# Fitting a minibinder to the loops of a hydrolase-like domain

How does a small protein grip a surface made largely of loops, rich in glycine and proline? Glycine offers little but backbone, and proline offers a nonpolar ring with no amide hydrogen to donate. That was the problem posed by this site on a KANL3/Tex30 alpha/beta hydrolase-like domain-containing protein from Acidobacteriota, where a few aromatic and charged side chains sat among such loops.

The target sequence: MAIEAVEDLLGPAGRLEALLNTGLPDARFAAVVCHPHPPSGGTMHTKVVFHTAKALNSFGFPVLRFNFRSVGKSEGEYSKGTGEVEDVRAAMDWASAKYGLPLIMAGFSFGANMALRAGCGDSRVKGLIGLGTPVEAGGRNYTYEFLQNCTQPKLFVTGAEDPFAPRAVMERTFADAPPPITSIWIEGAEHFFAGTPASPLPKLNEMRAAIEGWVGSTFLVK

The starting binder, 64 residues long: MSEEADEILEEFERALYQAQQETPDDEPFSRESRALIAEFLRIPFGGGDVEKMREVLEEFRRLQ

Structure prediction before any mutation:
């Protein structure tokens, strides 16, 4: 399986720079992975985004990554989430048109909020993955009222030491969301999965293992 | 939170993402860098002391 440039992804603000991890002919899903906060330097190359795409691609799924408007070679201007949700919807439309497969949507941090917001309630989306899904990050507040009607299977993978997503706060935030919900808290991980002073090793492998385990158990084993 | 505090937080995250790209996936950041990341993550909602925040950012950049 290879990584190819995508030349024909168009969002409402213009062309979006994108990469495709190619899939296998018998893939059961296509996937889209959304990157973190654009003004903070998030791109489709951010490690959490890259490794999430790699985990989903390990099942043979084609996986689209893209840069939101204003990022890298993508056209348009940062719009604080409103337009970025529409960029996600354009990516979903592209993947659906190309493959005709059900979608798994994933995102990291800001990108988790965008992927969930775009994917909840869309009949093409059969699974949702939030990595480091925040309630507050860098002075920005994130809300999840839309989850009340989000019946798709949902996975949240969060560092147990992530102060942007404190466990008790996230449990209350998701209390009203319909099942199925799987929450995995990675010990010794913080928001970036880079390790902590007390647990120094990066936790990217643990994050990938959580994604791979959930996909296998939720969609591939009966 | 002031515009300056927002900019410092954005710049820290940008510096951190750049440092992650330059570090092998299985290699930890230095002890000093991990301490600065932990310090950045403790900045409260609404920002903190801007001068301290700038010191954390500048020191993190110097270590990379």
């Amino acid at each position: 399986m290879a990584i190819e440039a995508v030349e024909d992804l168009l969002g409402p603000a213009g062309r979006l720079e994108a990469l495709l991890n190619t899939g296998l002919p018998d893939a059961r899903f296509a996937a889209v992975v959304c990157h973190p906060h654009p003004p903070s330097g998030g791109t489709m190359h951010t490690k959490v985004v890259f490794h999430t795409a790699k985990a989903l691609n390990s099942f043979g799924f084609p996986v689209l990554r893209f840069n939101f408007r204003s990022v890298g070679k993508s056209e348009g201007e940062y719009s604080k989430g409103t337009g970025e949700v529409e960029d996600v919807r354009a990516a979903m439309d592209w993947a659906s048109a190309k493959y005709g497969l059900p979608l798994i949507m994933a995102g990291f941090s800001f990108g988790a909020n965008m992927a969930l917001r775009a994917g909840c309630g869309d009949s093409r989306v059969k699974g949702l993955i939030g990595l480091g899904t925040p309630v507050e990050a860098g002075g920005r507040n994130y809300t999840y009222e839309f989850l009340q009607n989000c019946t798709q299977p949902k996975l949240f993978v969060t560092g147990a030491e992530d102060p942007f997503a404190p466990r008790a706060v996230m449990e209350r935030t998701f209390a009203d969301a319909p099942p199925p919900i799987t929450s995995i808290w990675i010990e010794g991980a913080e928001h970036f999965f880079a390790g902590t002073p007390a647990s120094p090793l990066p936790k990217l492998n643990e994050m990938r293992a959580a994604i791979e385990g959930w996909v296998g158990s939720t969609f591939l084993v009966k | 939170m002031s515009e300056e505090a927002d900019e410092i937080l954005e710049e820290f995250e940008r510096a951190l993402y750049q440092a992650q790209q330059e570090t092998p996936d299985d290699e930890p950041f230095s002890r000093e860098s991990r301490a600065l990341i932990a310090e950045f993550l403790r900045i409260p909602f609404g920002g903190g002391d801007v001068e301290k925040m700038r010191e954390v950012l500048e020191e993190f950049r110097r270590l990379q």

Every structure and binding outcome here was predicted by computation, and none came from an experiment.

At the start, the binder's first helix set Tyr17 among target residues including Phe108 and Phe192. The following loop passed the target's Lys47 and His51, and the second helix lay across its Pro163 and Pro197. A script chose the substitutions, and each mutant was built on and compared with the incumbent, the best design so far.

## E27P

What E27P did to predicted binding was reduce it sharply. Glu27, in the binder's loop, had only grazed the target's Pro202, and the mutant could not be placed on the target with confidence. So small a contact hardly explained the loss. Proline restricts the backbone, and a second one directly before the binder's Pro28 may have distorted the loop.

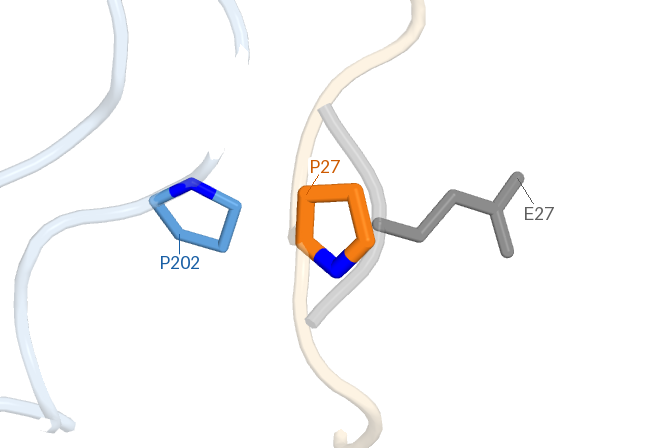
E27P near the target's Pro202, with the old side chain gray, the new one orange and target residues blue. Throughout, dashed lines are the polar contacts of just the one model drawn; the text follows the consensus of the predictions, so the two can differ.

## E10F

For E10F, predicted binding was steady. On the binder's first helix, phenylalanine rested against the target's His37 and Pro39, just as glutamate had, so the ring found no new partner. The salt bridge from the binder's Glu13 to the target's Arg140 disappeared at no evident cost. The starting design remained the incumbent.

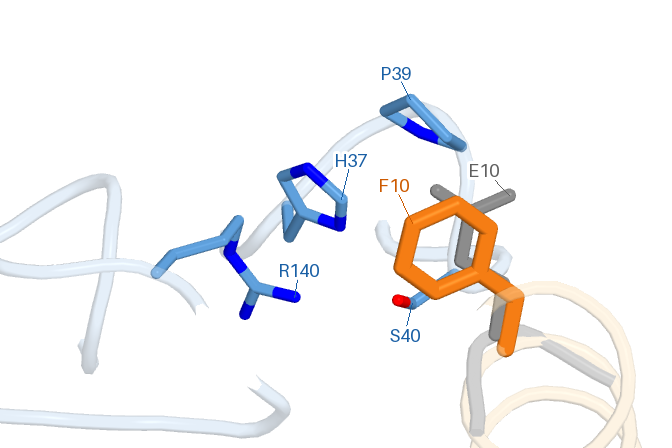
E10F beside the target's His37, Pro39, Ser40 and Arg140.

## E27R

Modelled engagement of the target by the E27R mutant persisted essentially unchanged. Arginine brushed the target's Pro202 as lightly as glutamate had. Since reversing the charge was tolerated, the earlier trouble with proline probably came from the backbone rather than from losing the acid.

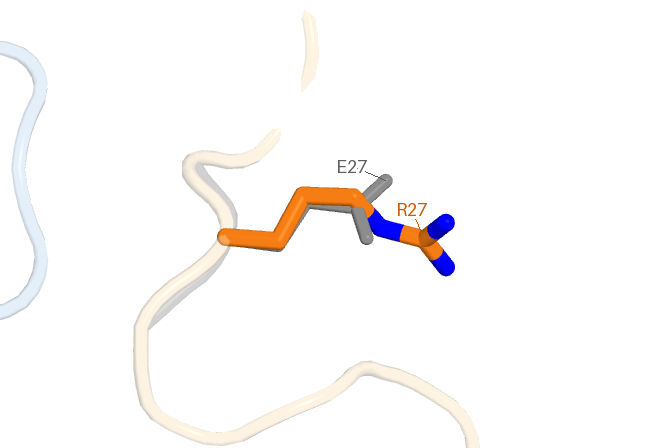
E27R, with no target residue near enough to be drawn.

## D6Q/R34L

The verdict on D6Q/R34L was a predicted gain in affinity. On the binder's second helix, Arg34 had hydrogen-bonded to the backbone of the target's Thr196 and lain against Thr196 and Pro200. Leucine gave up the bond, kept both neighbors and added the target's Pro197, while the binder's Arg31 gained a hydrogen bond to that proline's backbone. On the first helix, Asp6 had skimmed the target's Gly138, and glutamine made no lasting contact.

A nonpolar side chain among proline rings was a plausible source of the gain, but neither substitution was tested alone. Both were carried forward in the new incumbent.

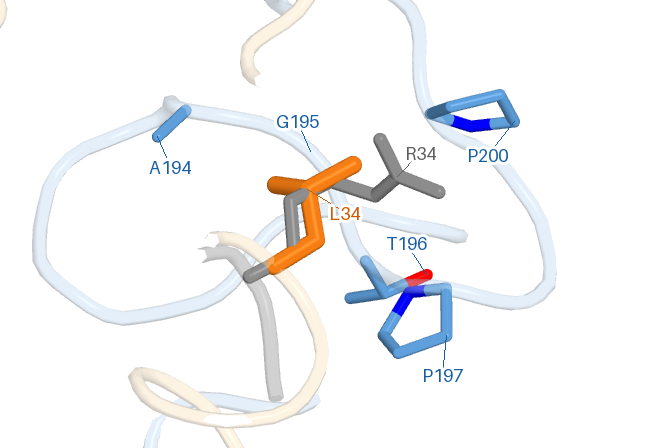
R34L against the target loop from Ala194 through Pro197, with Pro200.

## L16N

The binder next received L16N, and the predicted outcome was no real change. Leucine on the first helix had leaned on the target's Phe192. Asparagine did the same, and the binder's Phe12 joined in. This contact apparently did not require a hydrophobic side chain at position 16.

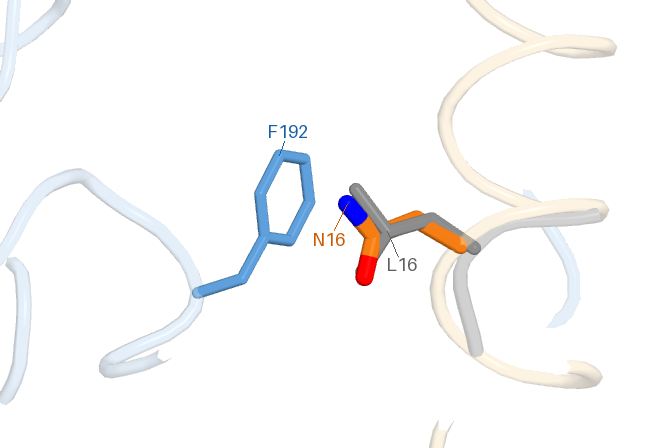
L16N next to the target's Phe192.

## L41G

The modelled interaction of the L41G mutant kept about the strength of the incumbent's. Leu41, on the binder's second helix, had covered the target's Pro163, Phe164, Glu190 and Phe192, whereas glycine only just reached the first two. Removing a well-placed leucine would usually be costly. The binder's Gln21 did gain a hydrogen bond to the backbone of the target's Lys47, but the contacts did not clearly explain the tolerance.

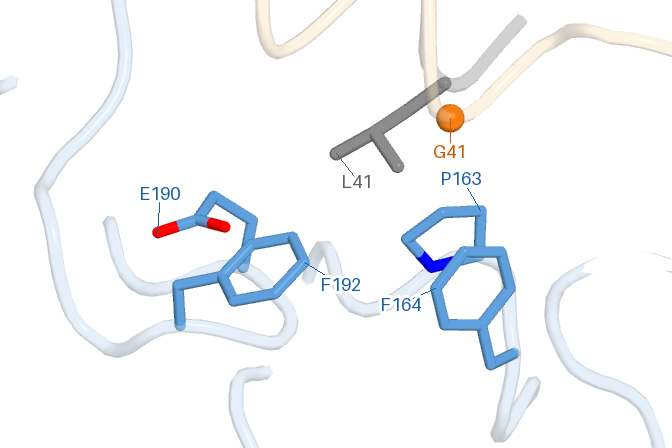
L41G facing the target's Pro163, Phe164, Glu190 and Phe192.

## M1H/D26S

M1H/D26S did essentially nothing to predicted binding. The binder's terminal methionine had touched the target's Gly138, and histidine let go of it. In the binder's loop, serine stayed at the fringe of the target's Leu201 and Pro202, like the aspartate before it. Neither original side chain seemed to contribute much.

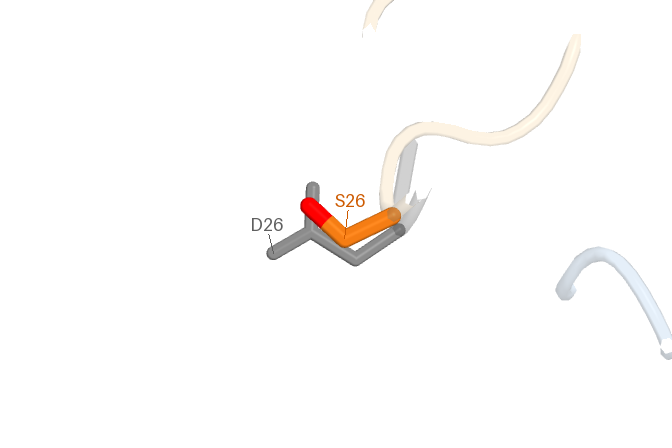
D26S, with no target residue within drawing range.

## E10K/R14N

For E10K/R14N, computed binding held level. On the binder's first helix, lysine took over glutamate's contacts with the target's His37 and Pro39 despite its opposite charge. Asparagine lost Arg14's hydrogen bond to the backbone of the target's Pro39 and its packing against Ser40. It kept the hydrogen bond between the binder's main chain and that of Ser40, which needs no particular side chain.

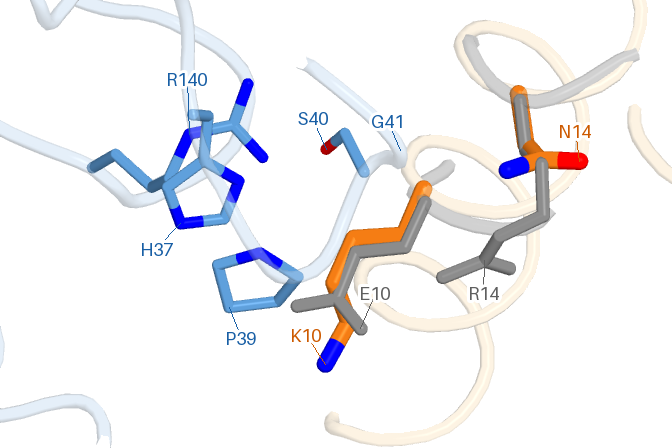
E10K/R14N around the target's His37, Pro39, Ser40, Gly41 and Arg140.

## R14S

Predicted engagement by the R14S mutant stayed much as it was. Serine shed the same arginine contacts that asparagine had, and again the main-chain bond to the target's Ser40 survived. With position 14 now changed alone, the binder's long, charged side chain looked dispensable.

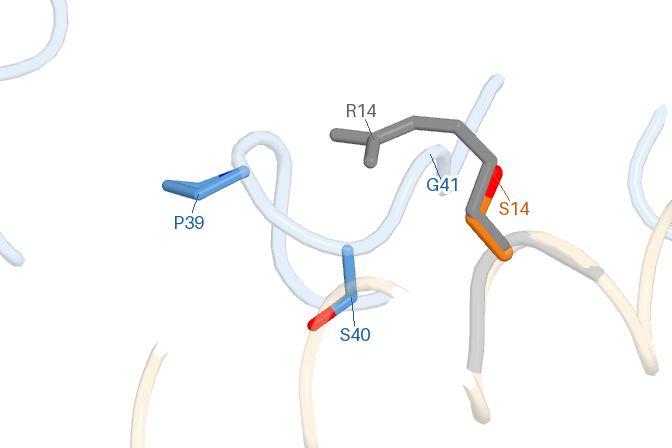
R14S alongside the target's Pro39, Ser40 and Gly41.

## L16F

The call on L16F was little or no change in predicted affinity. The ring kept leucine's contact with the target's Phe192 and extended to Ala194. Meanwhile, the binder's Gln20 lost its hydrogen bond to the Phe192 backbone, and Glu13 lost its salt bridge. Position 16 had now accepted both a small amide and a large aromatic, with no advantage to either.

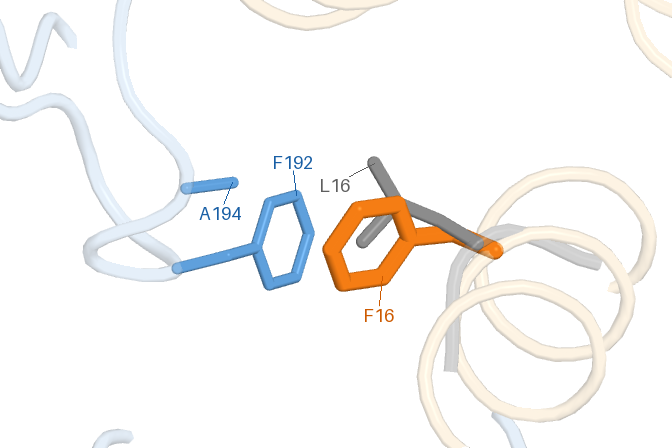
L16F by the target's Phe192 and Ala194.

## D25L

With D25L introduced into the binder's loop, the computed outcome was no appreciable change. Aspartate had formed a salt bridge with the target's Lys47 and a hydrogen bond with His51. Leucine lost the bridge, bonded to His51 through the backbone, and nestled against the target's His51, Leu204 and Asn205. The binder's Gln20 also exchanged a backbone hydrogen bond to Lys47 for a side-chain one. The new packing may have offset the lost charge pair.

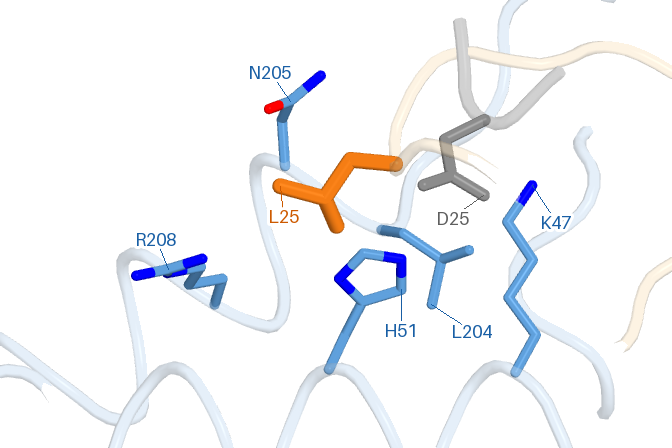
D25L among the target's Lys47, His51, Leu204, Asn205 and Arg208.

## L9K

The L9K mutant's predicted interaction was about as strong as the incumbent's. Lysine on the binder's first helix met the target's Gly138 as leucine had, plausibly through the nonpolar stem of its side chain. Glu13's salt bridge to the target's Arg140 was again absent without a penalty, so the incumbent stood.

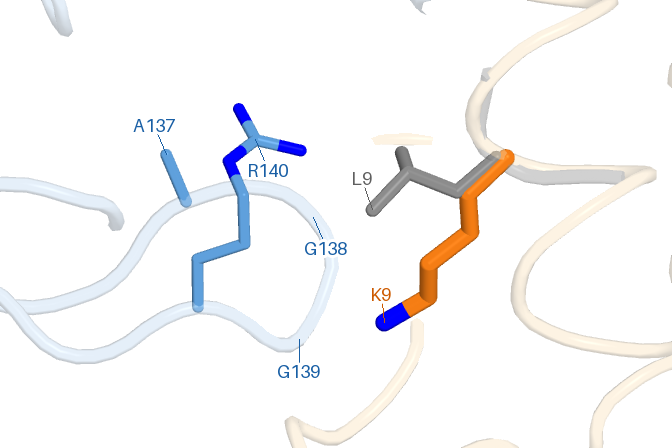
L9K beside the target's Ala137, Gly138, Gly139 and Arg140.

## E10M/Y17N

What E10M/Y17N did to predicted binding was reduce it. The binder's Tyr17 had fitted against the target's Pro36, Ser40, Gly41, Gly42, Thr46, Phe108 and Phe192, while asparagine made only glancing contact with the glycines and threonine. Methionine at position 10 kept the target's Pro39 but lost His37.

A broad ring suits a recess lined with flat backbone and other rings, and a short amide cannot fill the same space. Because position 10 had tolerated phenylalanine and lysine, losing tyrosine was the likelier cause, although it was not isolated.

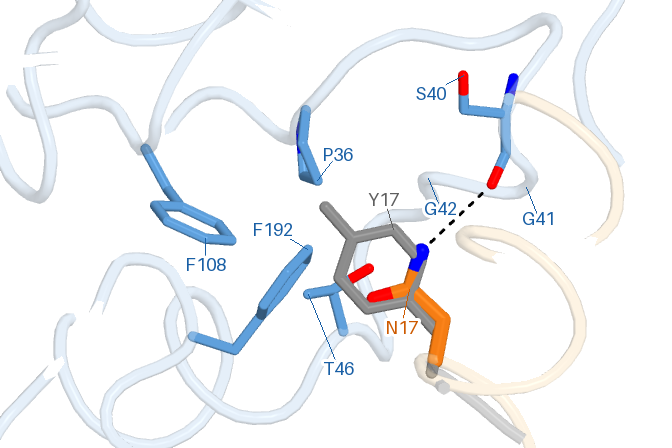
Y17N amid the target's Pro36, Ser40, Gly41, Gly42, Thr46, Phe108 and Phe192.

## E10Q/P28V

For E10Q/P28V, predicted binding was far lower. Glutamine on the binder's first helix only skimmed the target's His37 and Pro39, where glutamate had sat snugly, and brushed Ser40. In the binder's loop, valine kept proline's contacts with the target's Pro200 and Leu201 and added Pro202.

These contacts did not account for so large a drop. Pro28 may have held the loop in shape, and the earlier tolerance at position 10 pointed that way, but the pair was never separated.

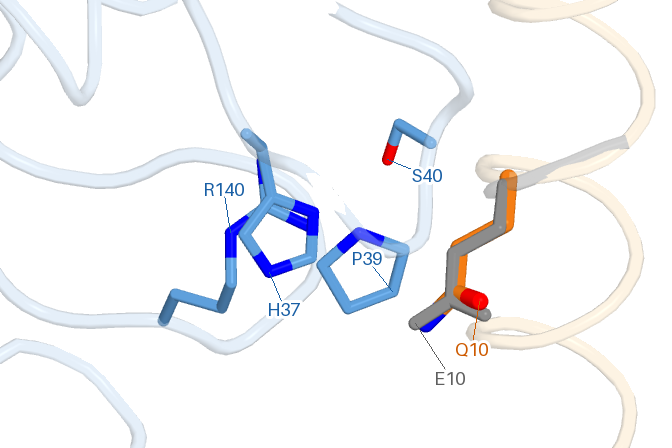
E10Q near the target's His37, Pro39, Ser40 and Arg140.

## D26I

Modelled engagement of the target by the D26I mutant waned. Aspartate had lingered at the edge of the target's Leu201 and Pro202, whereas isoleucine pressed against His51, Pro202 and Leu204. The binder's Asp25 lost its packing against the target's Lys47, and Gln20 lost its bond to the Phe192 backbone.

Serine had been tolerated here alongside M1H, so losing the charge was an unlikely explanation. A bulky, branched side chain may instead have pulled the loop into a less favorable arrangement, despite the added contact.

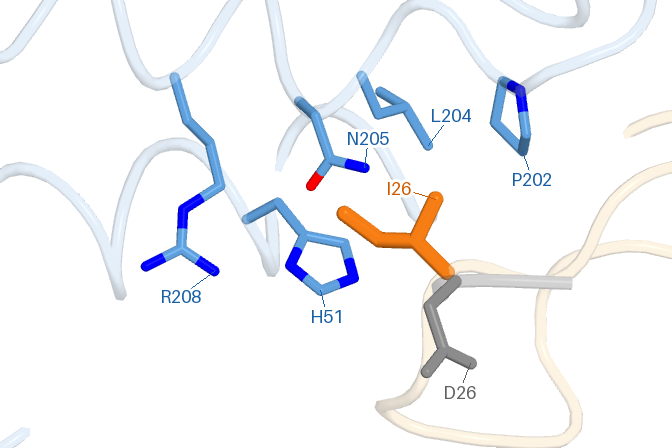
D26I near the target's His51, Pro202, Leu204, Asn205 and Arg208, with the old binder laid onto the new pose.

## E13K/E27F

The verdict on E13K/E27F was a large loss of predicted affinity. Glu13, on the binder's first helix, had hydrogen-bonded to the target's Ser40, lain against Ser40 and Phe192, and paired with Arg140. Lysine kept only the packing against Ser40. Phenylalanine at loop position 27 lost even glutamate's faint touch on the target's Pro202.

Other mutants had lost the salt bridge harmlessly, so its absence alone was a poor explanation. Lysine may have been repelled by the target's Arg140, phenylalanine may have upset the loop, or both.

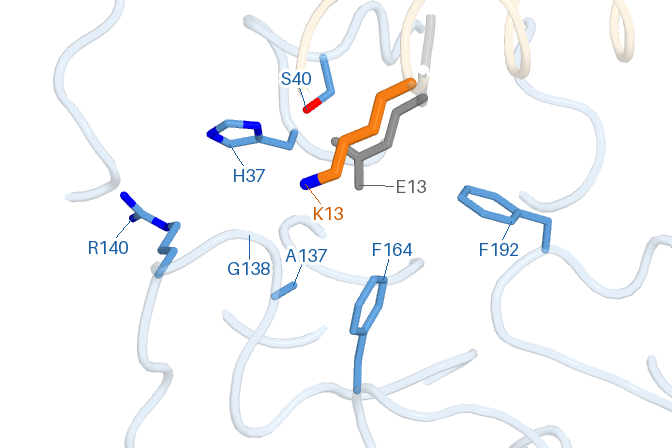
E13K with the target's His37, Ser40, Arg140, Phe164 and Phe192 among the residues drawn.

## P44A

The binder then received P44A, and the outcome for predicted binding was an improvement. Neither proline nor alanine at this second-helix position made sustained contact with the target. Elsewhere, the binder's Phe45 gained the target's Pro163 and left Gly138, and Leu9 reached the target's Phe164 as Leu41 withdrew from it.

Alanine restores the backbone hydrogen-bond donor that proline lacks, so it may have relaxed the helix and seated its neighbors better. The substitution was carried forward in the new incumbent.

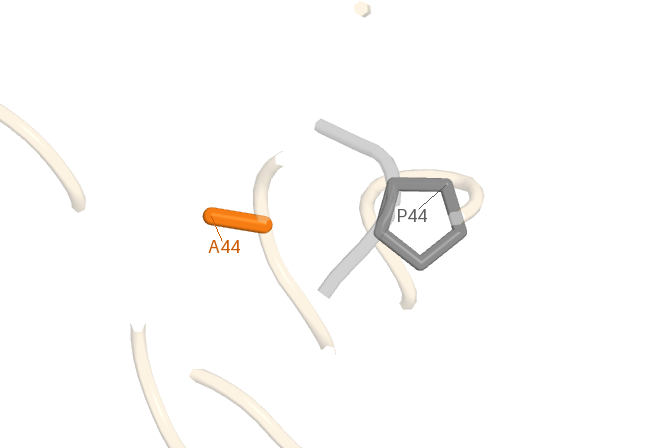
P44A, with no target residue close enough to appear.

## L41H

The modelled interaction of the L41H mutant kept roughly the incumbent's strength. Histidine on the binder's second helix retained leucine's contacts with the target's Pro163 and Phe192 but lost Glu190. As with glycine earlier, the position seemed permissive, and leucine stayed.

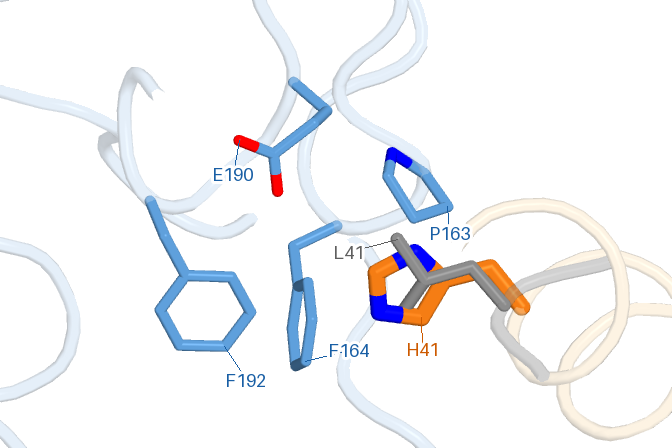
L41H facing the target's Pro163, Phe164, Glu190 and Phe192.

## What this target wants from a binder

The best design overall was D6Q/R34L/P44A, with a confidently modelled interface and better predicted binding than the start.

Its sequence: MSEEAQEILEEFERALYQAQQETPDDEPFSRESLALIAEFLRIAFGGGDVEKMREVLEEFRRLQ

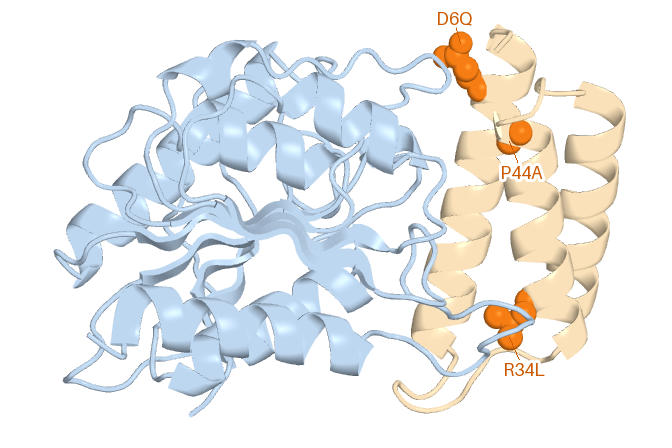
The final complex, with the target pale blue, the binder pale orange and the side chains that differ from the start as orange spheres.

On the binder's first helix, the predictions favored keeping a large aromatic at position 17, reaching the target's Phe108 and Phe192, and glutamate at 13, beside its Ser40 and Arg140. On the second helix, they favored leucine at 34 against the target's prolines, introduced together with glutamine at 6. These preferences all rested on paired substitutions. The only gain traced to a single substitution was alanine for proline at 44, next to the binder's Phe45, which ended up against the target's Pro163 and Phe164.

Binder positions 9, 10, 14, 16, 25 and 41 touched the target but accepted quite different side chains, and extra contact was no guarantee of better predicted binding. The binder's loop called for more care: the predictions favored a small polar residue at 26 and, less certainly, proline at 28. They argued against isoleucine at 26 and proline at 27, and against the pairs that replaced Tyr17, replaced Pro28, or put lysine at 13 with phenylalanine at 27.